Target, a glyoxalase family protein from Aquificales: MDKLPEDENSIEKGVIFRPHHVSITVKDPEKSRNFYKLFGFKEVFRWSDSSTTVIHMKLNDLILEIFSFKETESSSDQRESLEEELKIIGVKHFALRVKDIQKAKKFLSEIGIVPENTRINKGRTGILYFFIRDPDGIFVEIVQDDRNI

Starting design, a 66-residue minibinder: DEELEREFANMPRSTLIRILRYLLRQAGGSGASANLSNLSKPILIRLLDILLDDDDDLREELRRAR

Predicted structure:
Amino acid sequence: MDKLPEDENSIEKGVIFRPHHVSITVKDPEKSRNFYKLFGFKEVFRWSDSSTTVIHMKLNDLILEIFSFKETESSSDQRESLEEELKIIGVKHFALRVKDIQKAKKFLSEIGIVPENTRINKGRTGILYFFIRDPDGIFVEIVQDDRNI
Amino acid sequence: DEELEREFANMPRSTLIRILRYLLRQAGGSGASANLSNLSKPILIRLLDILLDDDDDLREELRRAR
């Protein structure tokens, strides 16, 4: 989708909002880049100087912005449970949608991203989901959502 | 790119698995042990192609190591 359609529901003429990106900060941007390539992300932009690297990776309409800094404040323990993480105010995680979550789990298990015994959960809306951790321990949700929305 | 994919098609599965395991570790796997022996050769090659996309230095290094 290379073209932004006009949104007839905009509140103000000529002001149309569309989703653009989510950002993460990582320790090793090349490792993260290679990790997210496994999900179909492709690098579309890169910039760096002596202290900062920025990579944009695109998957359809979603851009993942990856930051790396020379003096990155290390996360003391990114192995905290999802439940503990959710109780902290702020942006939590992003999600990737799949058509067949059973096949996705099987594939991700075969390449070592999740344990084979990872449980697929069912949310209150009927959404099927499970979580993975990226190389920095950042939660990414895998979702099958069969609703027409 | 077709040249490298043709070279992979001529490699034994065991060689493809060894290369892929190295590349998956560099991608920061979750620490779960990969079970690559269950993947078909076409899937192994597809994964290698994905991980080597836009990495000319790594592609050249792999060609020399053969």

The site spans two target helices and the residues just beyond them. The target's Leu38, Phe107 and Ile111 offer a hydrophobic surface, bordered by polar Asn34 and charged Lys37, Lys42 and Glu110. The binder covers that surface with Leu24, Ala34, Leu36, Leu47 and Leu51, while its Asp53 pairs with target Lys42. All structures and outcomes here come from computation, and no affinity has been measured. Each candidate mutates the running best and is compared with it.

The first candidate puts methionine in place of Ile43, a helix 4 residue with no steady target contact. The mutation is predicted to be tolerated, and the starting design stays. Met43 only grazes target Phe107, probably too lightly to matter.

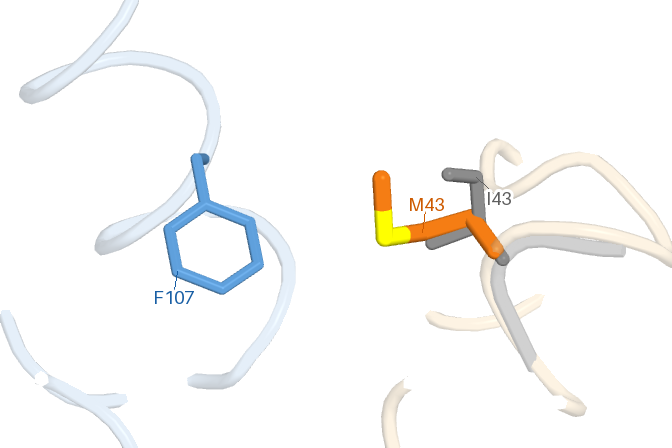
Methionine (orange) in place of Ile43 (gray), with target Phe107 (blue). Throughout, dashed lines are the polar contacts of just the one model drawn; the discussion ignores those that don't recur across predictions.

Next come glycine in place of Ala27, which rests against target Asn34, and phenylalanine in place of Leu47, which lies against target Phe107. This candidate is predicted to bind far worse, and the binder cannot be placed reliably. Glycine may loosen helix 2, or the ring may crowd the interface, but the two effects cannot be separated.

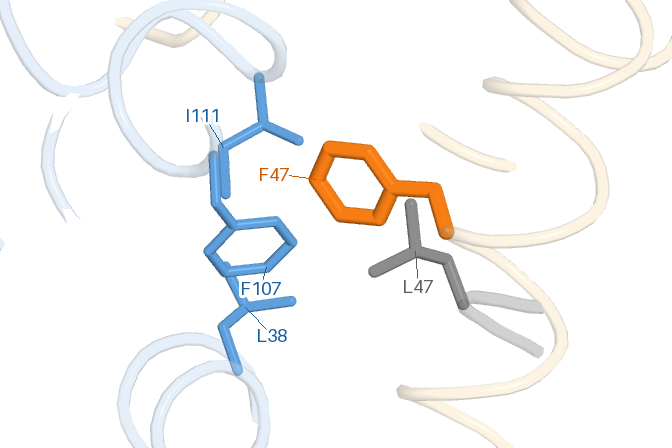
Phenylalanine in place of Leu47, with target Leu38, Phe107 and Ile111.

Binder Leu24 nestles against target Leu38 and Ile111, and binder Ser30 hydrogen-bonds to the backbone of target Gly112. Tryptophan in place of Leu24, with tyrosine in place of Ser30, is predicted to be severely damaging. No dependable complex emerges. Both mutations add considerable bulk, so crowding is a plausible cause.

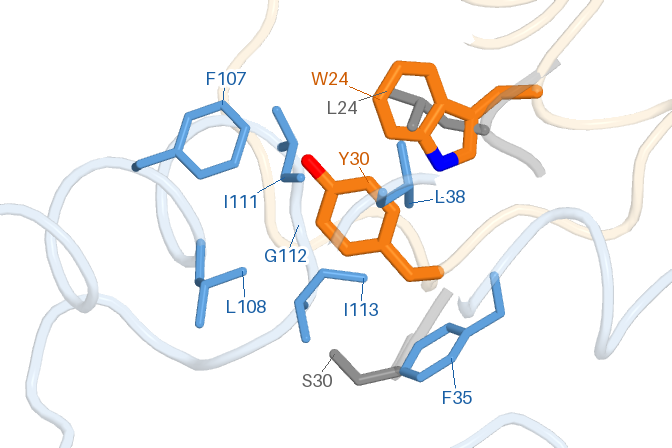
Tryptophan for Leu24 and tyrosine for Ser30, overlaid on the earlier pose with target Leu38, Ile111 and Gly112.

Another candidate has aspartate in place of Asn38, which brushes target Glu110, and methionine in place of Leu47, the partner of target Phe107. Predicted binding is much worse, and the binder's position becomes uncertain. Aspartate could be repelled by the target's glutamate, although the longer, more flexible methionine could also be responsible.

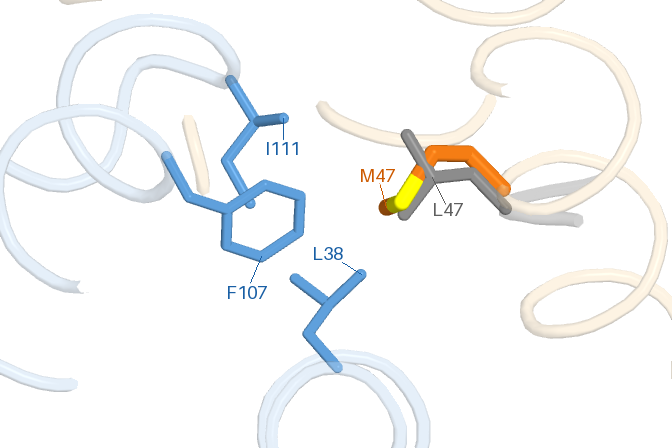
Methionine in place of Leu47, with target Leu38, Phe107 and Ile111.

Methionine in place of Gln26, which skims target Lys31, comes with isoleucine in place of Leu47, beside target Phe107. Together they are predicted to be tolerated, and neither is kept. Both contacts persist. Elsewhere, binder Ala32 meets target Val114 and binder Asp54 gains a backbone hydrogen bond to target Arg33, yet these additions bring no clear benefit.

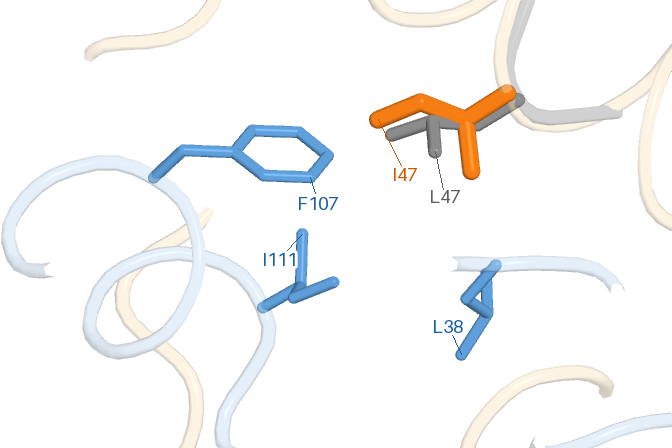
Isoleucine in place of Leu47, with target Leu38, Phe107 and Ile111.

Phenylalanine in place of Leu24 alters only the helix 2 residue that meets target Leu38 and Ile111. It is predicted to be very damaging, leaving no trustworthy pose. Hydrophobicity alone seems insufficient here: the space probably suits leucine better than a rigid ring, which also fits the earlier tryptophan candidate.

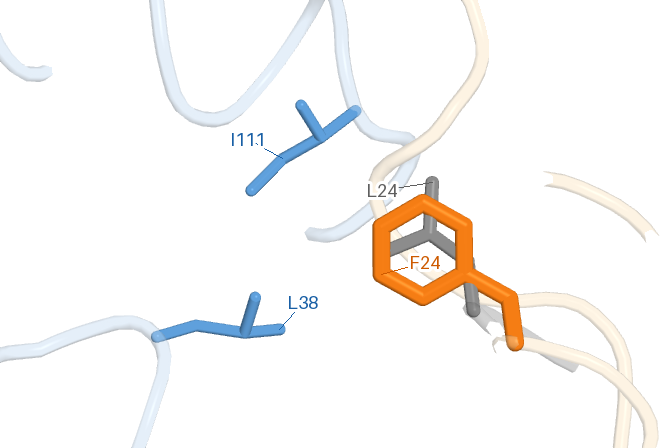
Phenylalanine for Leu24, overlaid on the earlier pose with target Leu38 and Ile111.

In binder helix 3, Ala34 sits against target Ile111. With tyrosine in place of Ala34, the design is predicted to bind far worse and finds no settled position. Alanine's single methyl group likely permits a close approach that a large ring obstructs.

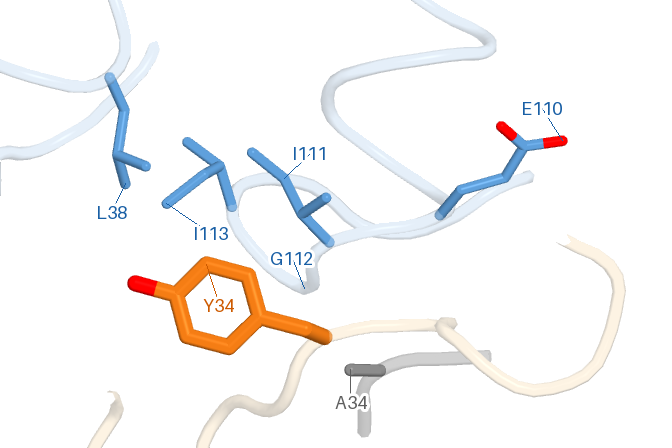
Tyrosine for Ala34, overlaid on the earlier pose with target Glu110, Ile111 and Gly112.

Leucine in place of Ala34, again at target Ile111, is paired with isoleucine in place of Leu51, which touches target Asn34 and Leu38 and makes a backbone hydrogen bond to target Lys37. The pair is predicted to be strongly damaging, and the complex is too uncertain to read. Leucine may also be too large for position 34, or isoleucine's branching near the backbone may disturb helix 4.

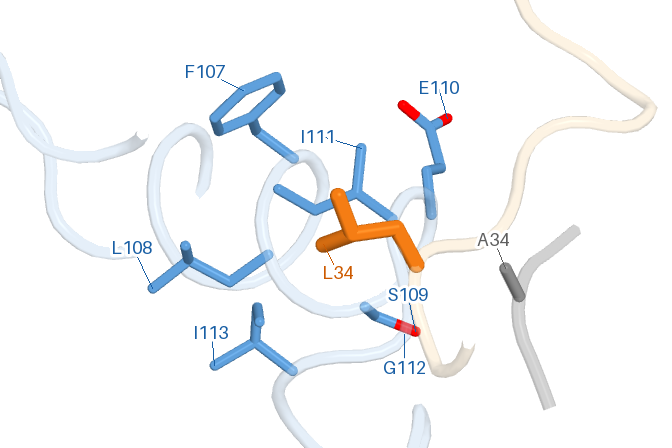
Leucine for Ala34, overlaid on the earlier pose with target Phe107, Glu110 and Ile111.

Histidine in place of Leu39 changes a loop residue that leans on target Glu110. The prediction is a large loss of binding, with no reliable contacts to inspect. Leucine may be using the nonpolar stem of the glutamate, so a charged neighbour need not call for a polar partner.

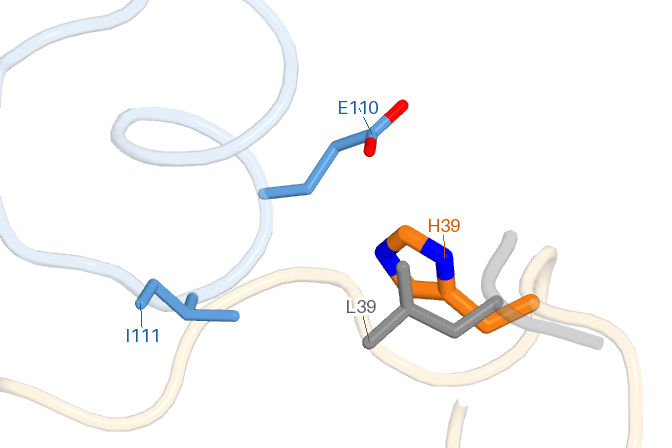
Histidine in place of Leu39, with target Glu110 and Ile111.

The next candidate carries arginine in place of Asn38, lightly touching target Glu110, and threonine in place of Leu47, against target Phe107. It is predicted to be advantageous and becomes the running best. Arg38 lies along target Glu110 and forms a salt bridge with target Glu116. Thr47 only brushes target Leu38 and Phe107, while binder Ile43 now packs against that ring, and binder Ile50 loses its backbone hydrogen bond to target Lys37. A long, positive side chain plausibly suits the two glutamates, though neither mutation is tested alone.

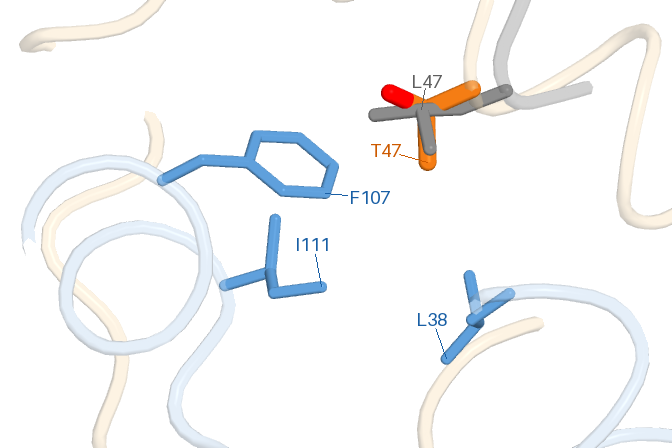
Threonine in place of Leu47, with target Leu38, Phe107 and Ile111.

Binder Ile50 rests on target Lys37, while binder Leu51 hydrogen-bonds to that lysine and covers target Leu38. Valine in place of Ile50, with aspartate in place of Leu51, is predicted to be highly damaging. No convincing arrangement remains. Pressing a charge against the target's leucine would likely be costly, though the shorter valine may contribute.

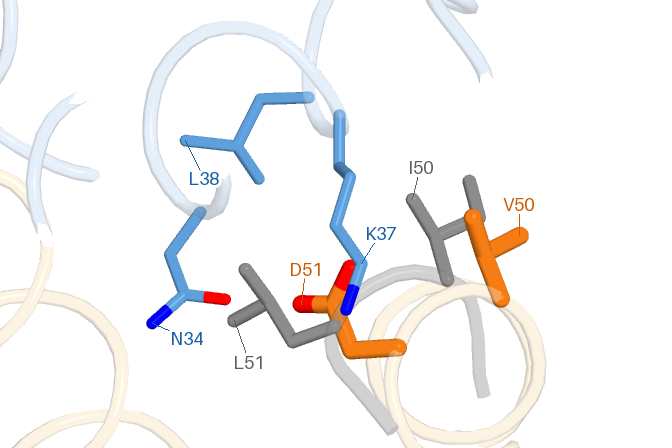
Valine for Ile50 and aspartate for Leu51, overlaid on the earlier pose with target Asn34, Lys37 and Leu38.

Isoleucine in place of Leu36, a contact for target Ile111, accompanies asparagine in place of Asp53, which has a backbone hydrogen bond to target Lys37 and a salt bridge with target Lys42. This design is predicted to bind far worse. Ile36 still meets target Ile111 and makes a backbone-to-backbone hydrogen bond with target Glu110, but Asn53 hardly reaches either lysine. The lost charge is the likelier cause, although it is not isolated.

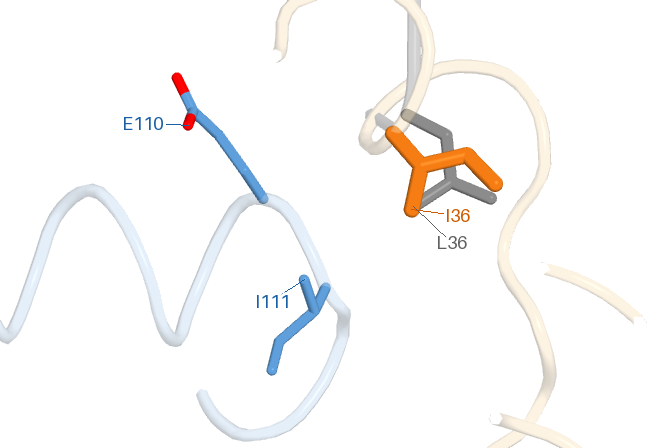
Isoleucine in place of Leu36, with target Glu110 and Ile111.

Glutamate in place of Asp53 lengthens that same partner of target Lys37 and Lys42. It is predicted to be tolerated, and the running best keeps aspartate. Glu53 retains both the hydrogen bond and the salt bridge, suggesting that charge matters more here than exact length.

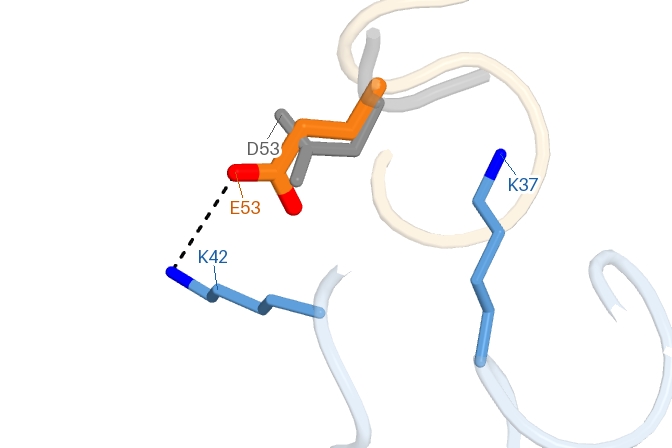
Glutamate in place of Asp53, with target Lys37 and Lys42.

In the running best, Gln26 makes a backbone hydrogen bond to target Asn34, and Ala34 still meets target Ile111. With tryptophan in place of Gln26 and phenylalanine in place of Ala34, predicted binding is much worse and the pose is unresolved. Tryptophan may share the blame, but all three candidates that enlarge binder position 34 fare badly, pointing to limited room there.

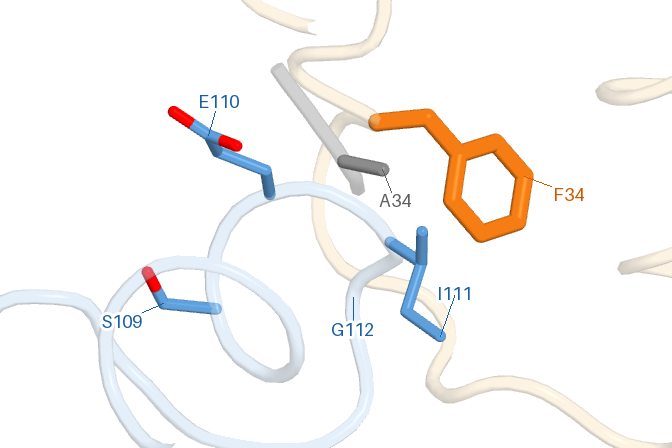
Phenylalanine in place of Ala34, with target Ser109, Glu110, Ile111 and Gly112.

Valine in place of Gly29 adds a side chain at a loop position with no lasting target contact. The candidate is predicted to bind better, and the mutation is carried forward. Val29 settles against target Phe35, Gly112 and Ile113. As the only mutation, it earns the credit, probably by covering hydrophobic surface that glycine leaves unused.

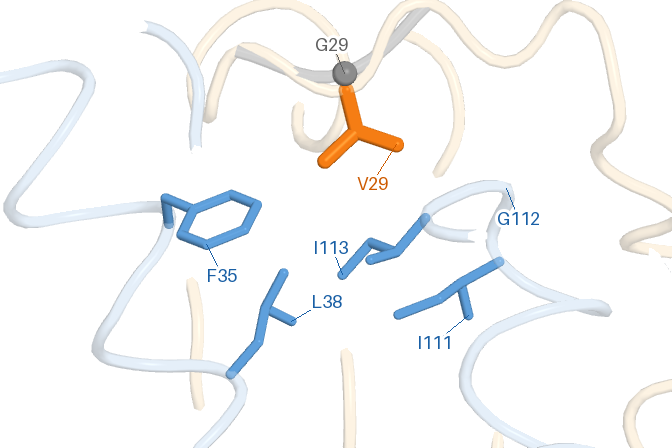
Valine in place of Gly29, with target Phe35, Gly112 and Ile113.

Serine in place of Asp55, which forms a salt bridge with target Lys37, comes with methionine in place of Leu58, a helix 5 residue without a regular target partner. The combination is predicted to be advantageous, and both mutations join the running best. Ser55 hydrogen-bonds to target Asn34, and Met58 packs against it. Binder Asp57 also hydrogen-bonds to that asparagine, though it comes near the like charge of target Glu30, and binder Ile50 regains its bond to target Lys37. These contacts may outweigh the lost salt bridge, but each mutation's share is unknown.

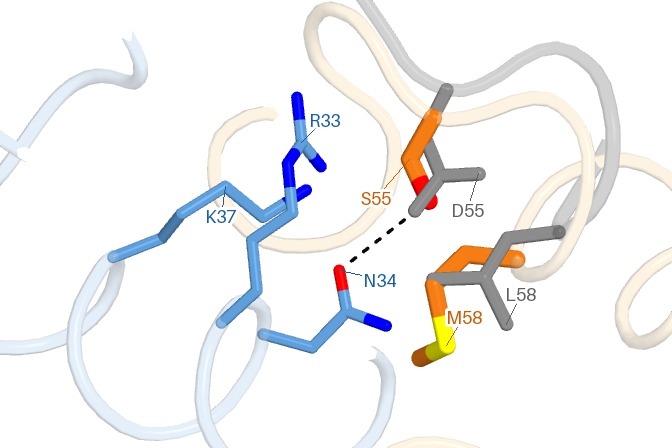
Serine in place of Asp55 and methionine in place of Leu58, with target Arg33, Asn34 and Lys37.

Glutamate in place of Asp53, still engaged with target Lys37 and Lys42, now comes with alanine in place of Glu60, which has no consistent target contact. Predicted binding is about the same, and neither is kept. Glu53 again preserves both interactions, while Ala60 stays out of the interface.

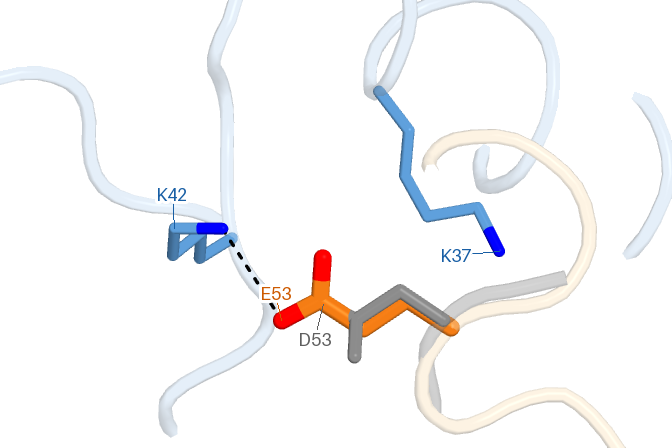
Glutamate in place of Asp53, beside target Lys37 and Lys42.

The best design overall carries Val29, Arg38, Thr47, Ser55 and Met58. It is predicted to bind far better than the start, with a confidently modelled interface.

Final design: DEELEREFANMPRSTLIRILRYLLRQAGVSGASANLSRLSKPILIRTLDILLDDSDDMREELRRAR

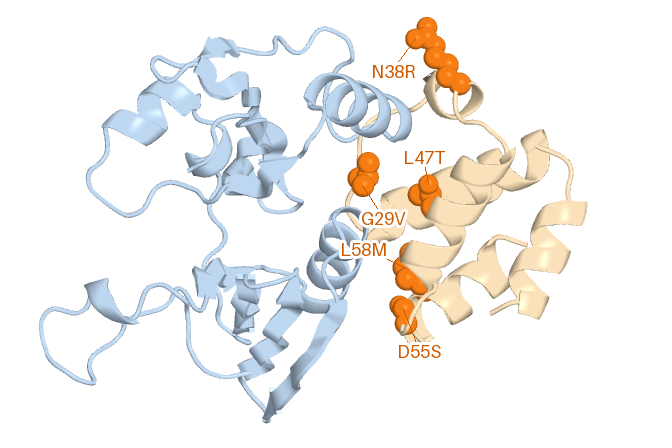
The final complex, with the target pale blue, the binder pale orange and the side chains that differ from the start as orange spheres.

The predictions favor a binder with aliphatic side chains over this target's hydrophobic surface. Binder Leu24, Leu36 and Leu51 cover target Leu38 and Ile111, binder Leu39 and Ile43 meet target Phe107, and a valine at binder position 29 extends the patch to target Phe35 and Ile113. Binder position 47 accepts isoleucine or threonine in the combinations tried.

Around the rim, they favor an acid of either length at binder position 53 for target Lys42, and backbone hydrogen bonds to target Lys37. Paired mutations also support arginine at binder position 38 for target Glu110 and Glu116, and binder Ser55 and Met58 around target Asn34.

They disfavor aromatic rings at binder position 24, extra bulk at 34 and histidine at 39. With less certainty, since these come only in pairs, they also argue against aspartate at 38 or 51, phenylalanine or methionine at 47, and removing the charge at 53.